The surface our binder covers is a row of helical side chains, some greasy and some positively charged, beside a hydrophobic patch of strands. It belongs to a putative head-tail joining protein from Lokivirus, and our sequence may be just one domain of it.

Here is the target: MGQFDRLRNTATRLITKYGEKVRYINVQDGEEVDGKEWERTEPTKTEHIVPVVFLPNKSSIEQLFQMMQNGNVQTGNEVAYVPTLNFTPSLKDIIIRSDGVERRIKAISPIRPNGDAVVVYKMDIQE

And here is the starting design, an 86-residue minibinder that meets it with helices 1 and 3: SYAPVALVFLALYLDLLYDQGYTRKELREEVRQFFKKAVPFMTLKESKIFAKEIVEHLKRLFPDDPDEDEEDDALEQELFEMAENQ

In silico complex, binder last:
């Protein structure tokens, strides 16, 4: 038995059990080509099935309604709680929910109570 | 639904309080107070699943003290009644 982070185990267990299974596309930038700053290799994309718990953002719903009335649409202030992953999440990653709409990640906040290990990721999601 | 995120947060909160030395009785009171606030945002079905899961979590925190399981079971029933009276 290694030392388990009780909180990480709790987050992973409950998010896996009760979370929505989403398509998660990890995107890594291409490499610069031979010092040509205008040329890069193609980005690498890997696809994963990831359980996620979403917090409906009441303020985002109200803002969206207001902006639709004014002719502007403000995308997402949804919050997602994502368990620890076997790859490093980045702001270029894409989350696709059951509606098929690609969602961009505005911010990633690793939650590290009392230690170095990440318990859960808080992600701010944009539709 | 609000219920999954509320469940994760309460379970993590209980983990933190447990690590700070809170007694099982004190943790039950925290569950009671949180659930009272959460019930209006959940359906009856969600509330019952929530109550069962959080009581199971409480028992998980105290695996060497099964004598207190009856008090946790009583709490679960109390939470069911709270949800049904909404």
């Amino acid at each position: 038995m290694g030392q388990f982070d009780r909180l990480r185990n709790t987050a992973t267990r409950l998010i896996t059990k009760y979370g929505e299974k989403v398509r998660y596309i990890n995107v890594q930038d291409g490499e610069e080509v031979d010092g040509k700053e205008w040329e890069r290799t193609e980005p690498t994309k890997t696809e994963h099935i990831v359980p996620v718990v979403f917090l409906p953002n009441k303020s985002s719903i109200e803002q969206l309604f207001q902006m639709m009335q004014n002719g502007n649409v403000q995308t997402g202030n949804e919050v997602a709680y994502v368990p620890t992953l076997n790859f490093t999440p980045s702001l270029k990653d894409i989350i696709i929910r059951s509606d098929g709409v690609e969602r961009r990640i505005k911010a990633i906040s690793p939650i590290r109570p009392n230690g170095d290990a990440v318990v859960v990721y808080k992600m701010d999601i944009q539709e | 639904s609000y219920a999954p995120v509320a469940l994760v947060f309460l379970a993590l909160y209980l983990d933190l309080l447990y690590d700070q030395g809170y007694t099982r009785k004190e943790l039950r009171e925290e569950v009671r107070q949180f659930f009272k606030k959460a019930v209006p945002f959940m359906t009856l079905k969600e509330s019952k699943i929530f109550a069962k899961e959080i009581v199971e979590h409480l028992k998980r925190l105290f695996p060497d003290d099964p004598d207190e399981d009856e008090e946790d079971d009583a709490l679960e029933q109390e939470l069911f009644e709270m949800a049904e009276n909404q």

Every structure here is a model, and every effect on binding is predicted from it, not measured. The starting design is our first baseline.

In the Ser1Thr/Phe9Thr/Asp15Ala variant, predicted recognition of the target is far poorer. No reliable pose emerges, so we reason from the baseline. There, binder Ser1 only grazes the target, Phe9 rests on target Tyr81, and Asp15 lies against target Arg6 and Leu7 while hydrogen bonding to Thr10. Losing either the ring or the carboxylate could be costly, but we cannot separate the replacements.

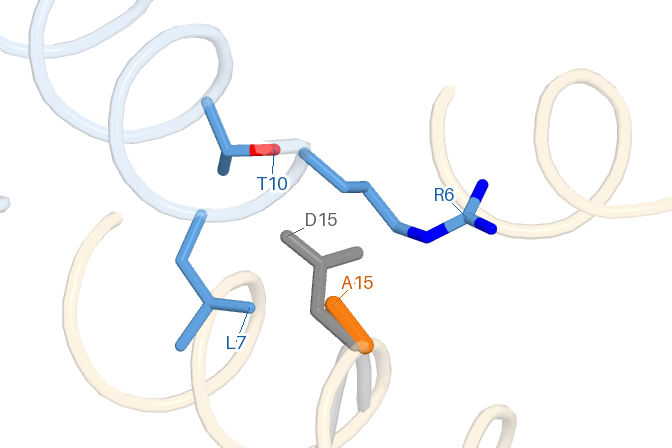
Asp15Ala overlaid on the baseline pose near target Arg6, Leu7 and Thr10, with the old side chain gray, the new one orange and target residues blue. Throughout, dashed lines are the polar contacts of just the one model drawn; some don't hold up in repeat predictions, and the text doesn't count them.

If Leu7Met/Leu16Trp/Asp19Tyr is engineered into this binder, the target is predicted to find it an essentially unchanged partner. Binder Met7 keeps target Tyr18 but lets go of Leu14. The binder's Trp16 leaves target Leu7 for Phe4 and Pro113, and its Tyr19 trades a salt bridge with target Arg6 for contact with Gln3. Binder Tyr18 also loses Arg6. Gains and losses may cancel, and the baseline stays.

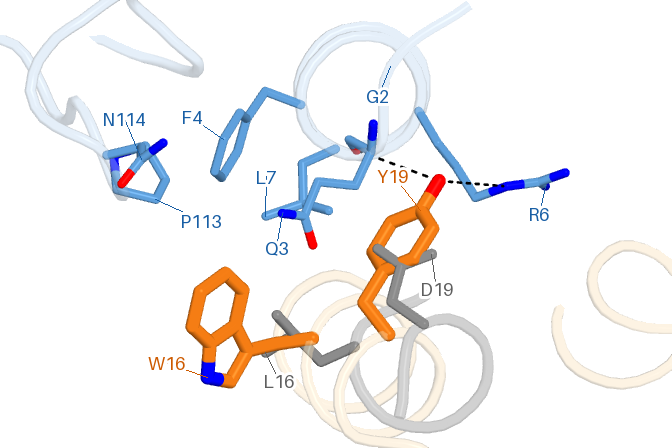
Leu16Trp and Asp19Tyr with target Gln3, Phe4, Arg6, Leu7 and Pro113.

For the Val8Ile variant, we'd expect binding on par with the baseline's. This helix 1 side chain still touches target Leu14 and Ile15, and now reaches Val53 as well. There seems to be room for another methylene but little reward, so valine remains.

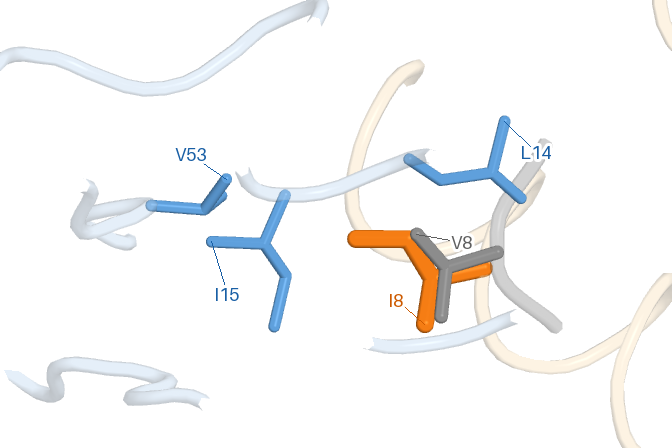
Val8Ile with target Leu14, Ile15 and Val53.

Next we evaluate Glu53Asn, which hurts predicted binding badly. In the baseline, this helix 3 glutamate forms salt bridges with target Arg13 and Lys17, lies against Leu14 and Tyr18, and hydrogen bonds to that tyrosine. Asparagine is shorter and neutral, so it presumably cannot do the same work, and the model finds no convincing placement.

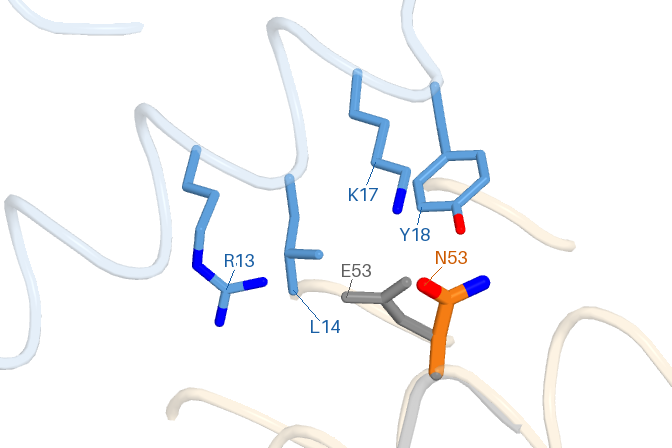
Glu53Asn overlaid on the baseline pose near target Arg13, Leu14, Lys17 and Tyr18.

Assuming the binder acquires Ser1Asp/Tyr18Trp/Arg60Lys, the modelled complex will be far less stable, with no trustworthy pose. Before, binder Ser1 skims target Phe54 and Pro56, binder Tyr18 leans on target Arg6, and binder Arg60 lies against target Arg13 despite their like charges. Lysine keeps that charge and tryptophan is still aromatic, so the contacts offer no obvious culprit.

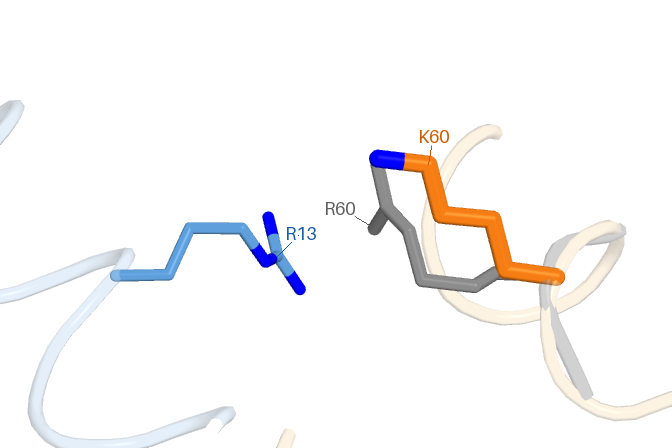
Arg60Lys overlaid on the baseline pose near target Arg13.

With Glu53Ser/Arg60Ile/Leu61Lys, computed recognition is much poorer, and the pose is uncertain. Isoleucine removes the like charge beside target Arg13, while lysine adds one where binder Leu61 brushed target Arg6. Serine gives up the salt bridges of binder Glu53. Given the asparagine result, that might be enough, though this variant doesn't isolate it.

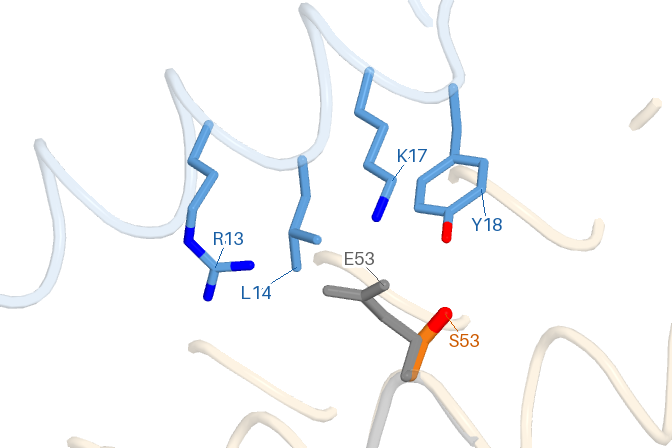
Glu53Ser overlaid on the baseline pose near target Arg13, Leu14, Lys17 and Tyr18.

Engineer in Leu12Met, and the target should find the binder a tighter partner in the model. In helix 1, leucine touches target Leu7, Thr10 and Ala11, and methionine keeps Leu7 and Ala11. The contacts alone don't explain the gain, but a flexible, unbranched chain may settle more comfortably against the target's helix. This becomes the baseline.

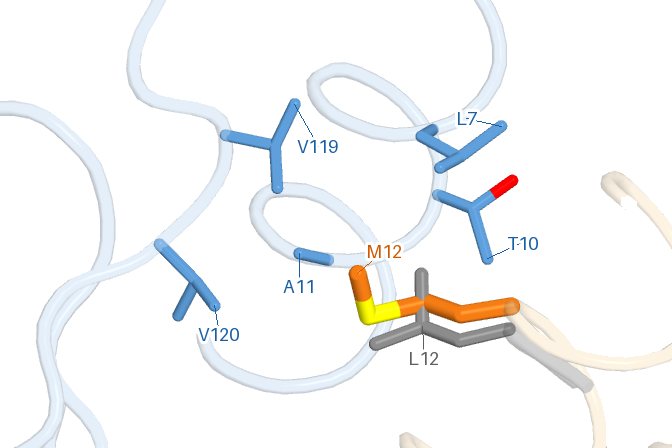
Leu12Met with target Leu7, Thr10, Ala11, Val119 and Val120.

For Ala3Trp/Ala11Gly/Leu16Tyr, we'd expect stronger binding than the baseline's. Binder Ala3 has no steady partner, whereas tryptophan reaches target Tyr18. Further along helix 1, Tyr16 meets target Phe4 where leucine met target Leu7. Binder position 11 only grazes target Thr10 and Leu14 either way, and binder Val8 picks up target Ala11. The new aromatic pairings are a plausible explanation, though neither is tested alone. All three replacements carry forward.

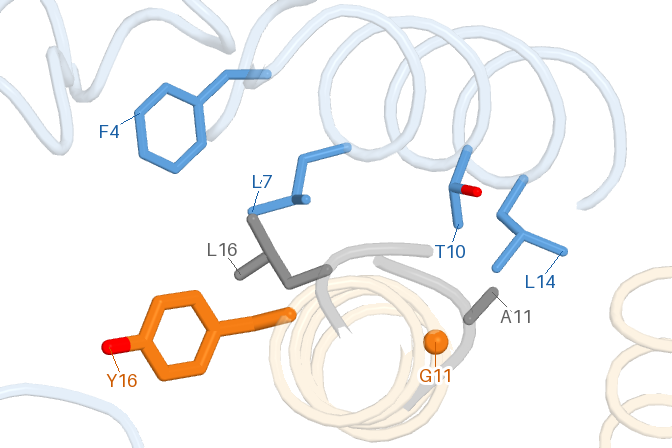
Leu16Tyr and Ala11Gly with target Phe4, Leu7, Thr10 and Leu14.

When we evaluate Leu7Arg/Phe41His/His57Tyr, predicted binding suffers greatly, and no dependable pose remains. Arginine puts a charge where binder Leu7 nestled against target Leu14 and Tyr18. A larger tyrosine replaces binder His57, which touched target Thr10 and hydrogen bonded to Arg13. Either could be responsible, and although binder Phe41, in a loop, has no steady target contact, we cannot clear that replacement.

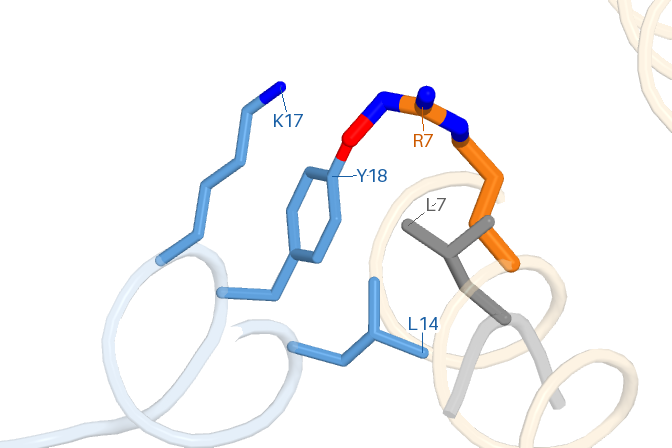
Leu7Arg with target Leu14, Lys17 and Tyr18.

Should the binder acquire Asp15His, the computed complex will be much less stable. The model cannot place this variant with confidence. Aspartate offers a compact hydrogen bond acceptor to target Thr10 and a negative charge near Arg6. A bulkier, mostly neutral ring probably suits that spot poorly, and this time the position is tested alone.

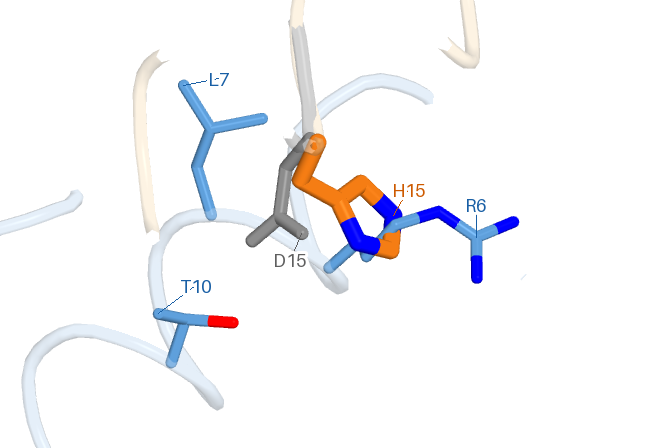
Asp15His overlaid on the baseline pose near target Arg6, Leu7 and Thr10.

In the Met12Phe variant, predicted recognition falls sharply, leaving no credible pose. In the current baseline, binder Met12 fits among target Leu7, Ala11 and Val119. Phenylalanine is hydrophobic too, but broad and rigid. With leucine workable and methionine better, I infer that shape matters here as well as greasiness.

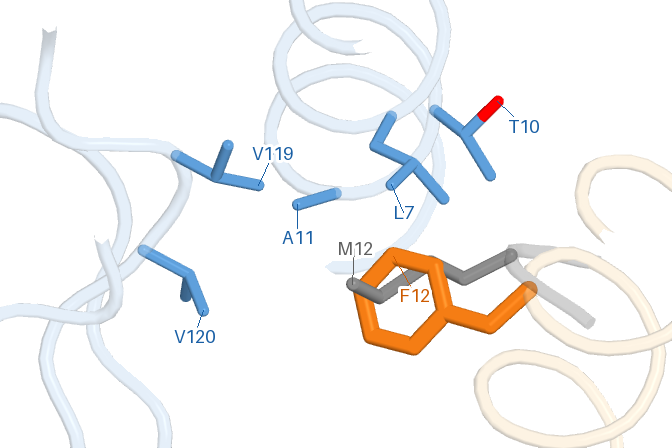
Met12Phe with target Leu7, Thr10, Ala11, Val119 and Val120.

If we introduce Pro4Lys, the target is predicted to gain a tighter partner. Near the start of helix 1, proline by now only brushes target Tyr18 and Val53. Lysine lies against both and hydrogen bonds to the backbone of that tyrosine, while binder Ser1 gains a backbone hydrogen bond with target Phe54. These seem to outweigh the contacts that binder Val5 loses with target Val53, and binder Val8 with target Leu14 and Ile15. We take this as the baseline.

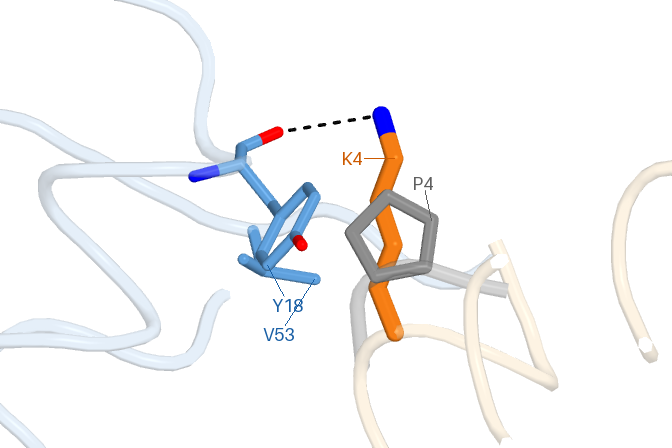
Pro4Lys with target Tyr18 and Val53.

For Leu7Tyr/Glu56Met/Arg60Met, we'd expect far weaker binding than the baseline's, and the placement is unresolved. Tyrosine may crowd the spot binder Leu7 occupies against target Leu14 and Tyr18. The methionines remove binder Glu56's salt bridge with target Lys17 and binder Arg60's charge beside target Arg13. Any relief from repulsion is apparently not enough, but we can't apportion the loss.

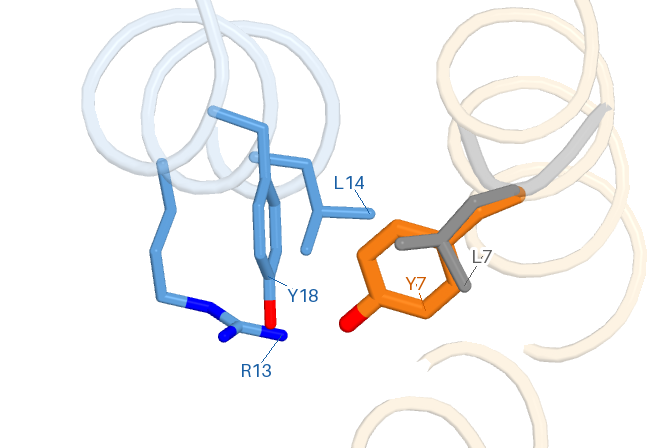
Leu7Tyr overlaid on the baseline pose near target Arg13, Leu14 and Tyr18.

Evaluating Val5Phe/Asp15Trp/Arg60Tyr, we find that it severely hurts modelled binding. Rings replace binder Val5 against target Leu55 and Tyr81, binder Asp15 against target Arg6, Leu7 and Thr10, and binder Arg60 against target Arg13. Without a reliable pose, crowding is only a guess, though it fits the histidine result at binder position 15.

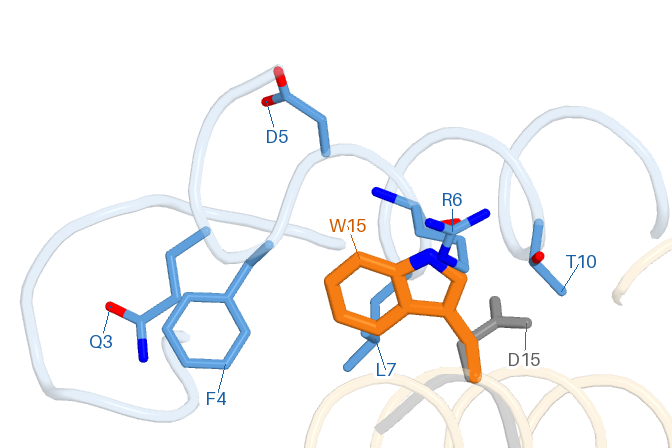
Asp15Trp overlaid on the baseline pose near target Phe4, Arg6, Leu7 and Thr10.

Assuming the binder acquires His57Asn, the predicted complex will be far less stable. Asparagine keeps the hydrogen bond to target Arg13 but loses histidine's contact with Thr10. Helix 1 gains some contacts and sheds others, including binder Ser1's bond to target Phe54 and binder Met12's contact with target Leu7. The hydrogen bond alone seems insufficient, and the ring may help seat the whole binder.

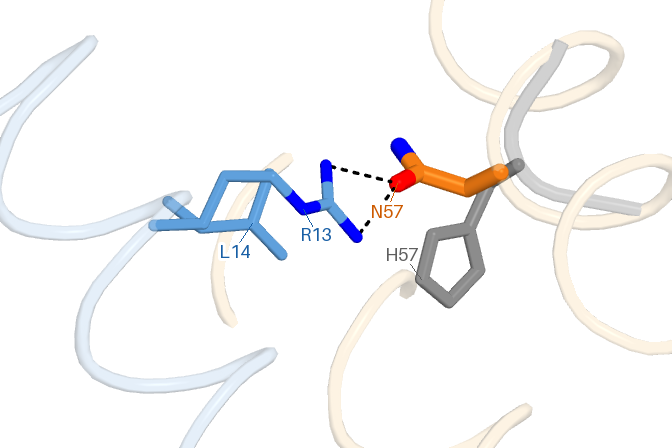
His57Asn near target Arg13 and Leu14, with the old binder laid onto the new pose.

In the Val5Glu/Asp15Ser/Leu61Met variant, computed recognition is far poorer. The pose shifts, and binder Glu5 sits against hydrophobic target Val53 and Leu55, having lost Tyr81. Binder Ser15 still hydrogen bonds to target Thr10 but leaves Arg6, which binder position 61 only skims, as before. New contacts form with target Met67 and Met68, while the hydrogen bonds from binder Ser1 and Lys4 disappear. A charge on a greasy patch and the missing aspartate are both plausible causes.

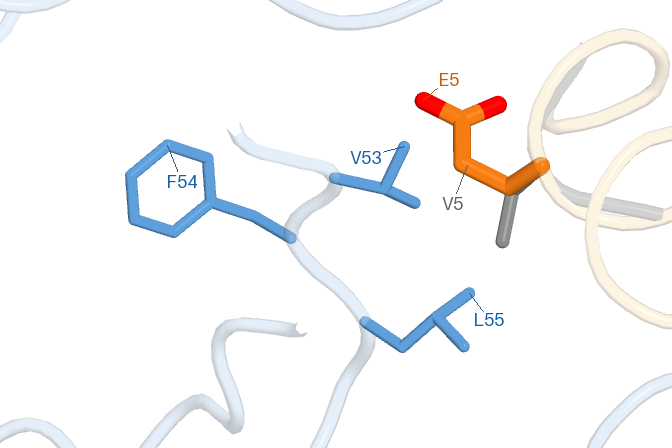
Val5Glu near target Val53, Phe54 and Leu55, with the old binder laid onto the new pose.

With Gly11Ala engineered in, the target should find the binder much the same partner, by our prediction. Glycine grazes target Thr10, and alanine grazes Thr10 and Leu14. This reversal suggests that the earlier triple replacement owed its gain to binder Trp3, Tyr16 or both. The baseline keeps its glycine.

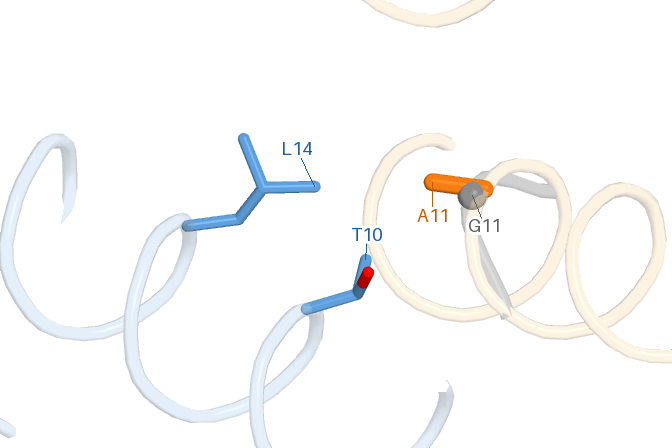
Gly11Ala with target Thr10 and Leu14.

The best design overall is therefore Ala3Trp/Pro4Lys/Ala11Gly/Leu12Met/Leu16Tyr, with a confidently modelled interface and far better predicted binding than the start.

Here is its sequence: SYWKVALVFLGMYLDYLYDQGYTRKELREEVRQFFKKAVPFMTLKESKIFAKEIVEHLKRLFPDDPDEDEEDDALEQELFEMAENQ

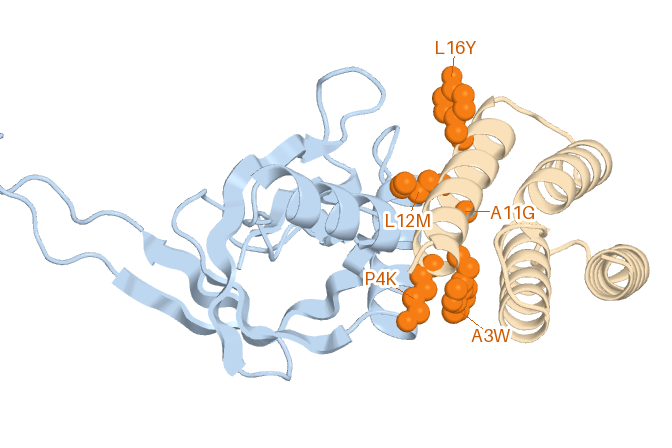
The final complex, with the target pale blue, the binder pale orange and side chains that differ from the start as orange spheres.

So what does this target want? On binder helix 1, the predictions favor a flexible methionine at 12 against target Leu7, Ala11 and Val119, aspartate at 15 by target Arg6 and Thr10, and lysine at 4 reaching the backbone of target Tyr18. Less certainly, they favor aromatics at binder positions 3 and 16, facing target Tyr18 and Phe4, and hydrophobic side chains at 5, 7 and 9. Binder positions 8 and 11 tolerate the small changes tried.

On helix 3, they favor glutamate at 53, pairing with target Arg13 and Lys17, and histidine at 57, which both touches target Thr10 and bonds to Arg13. They argue against rings at binder positions 12 and 15, and against shorter, neutral substitutes at 53 and 57. Binder Arg60 looks awkward beside target Arg13, but it is only ever replaced in company, and none of those variants gives us a reason to remove it.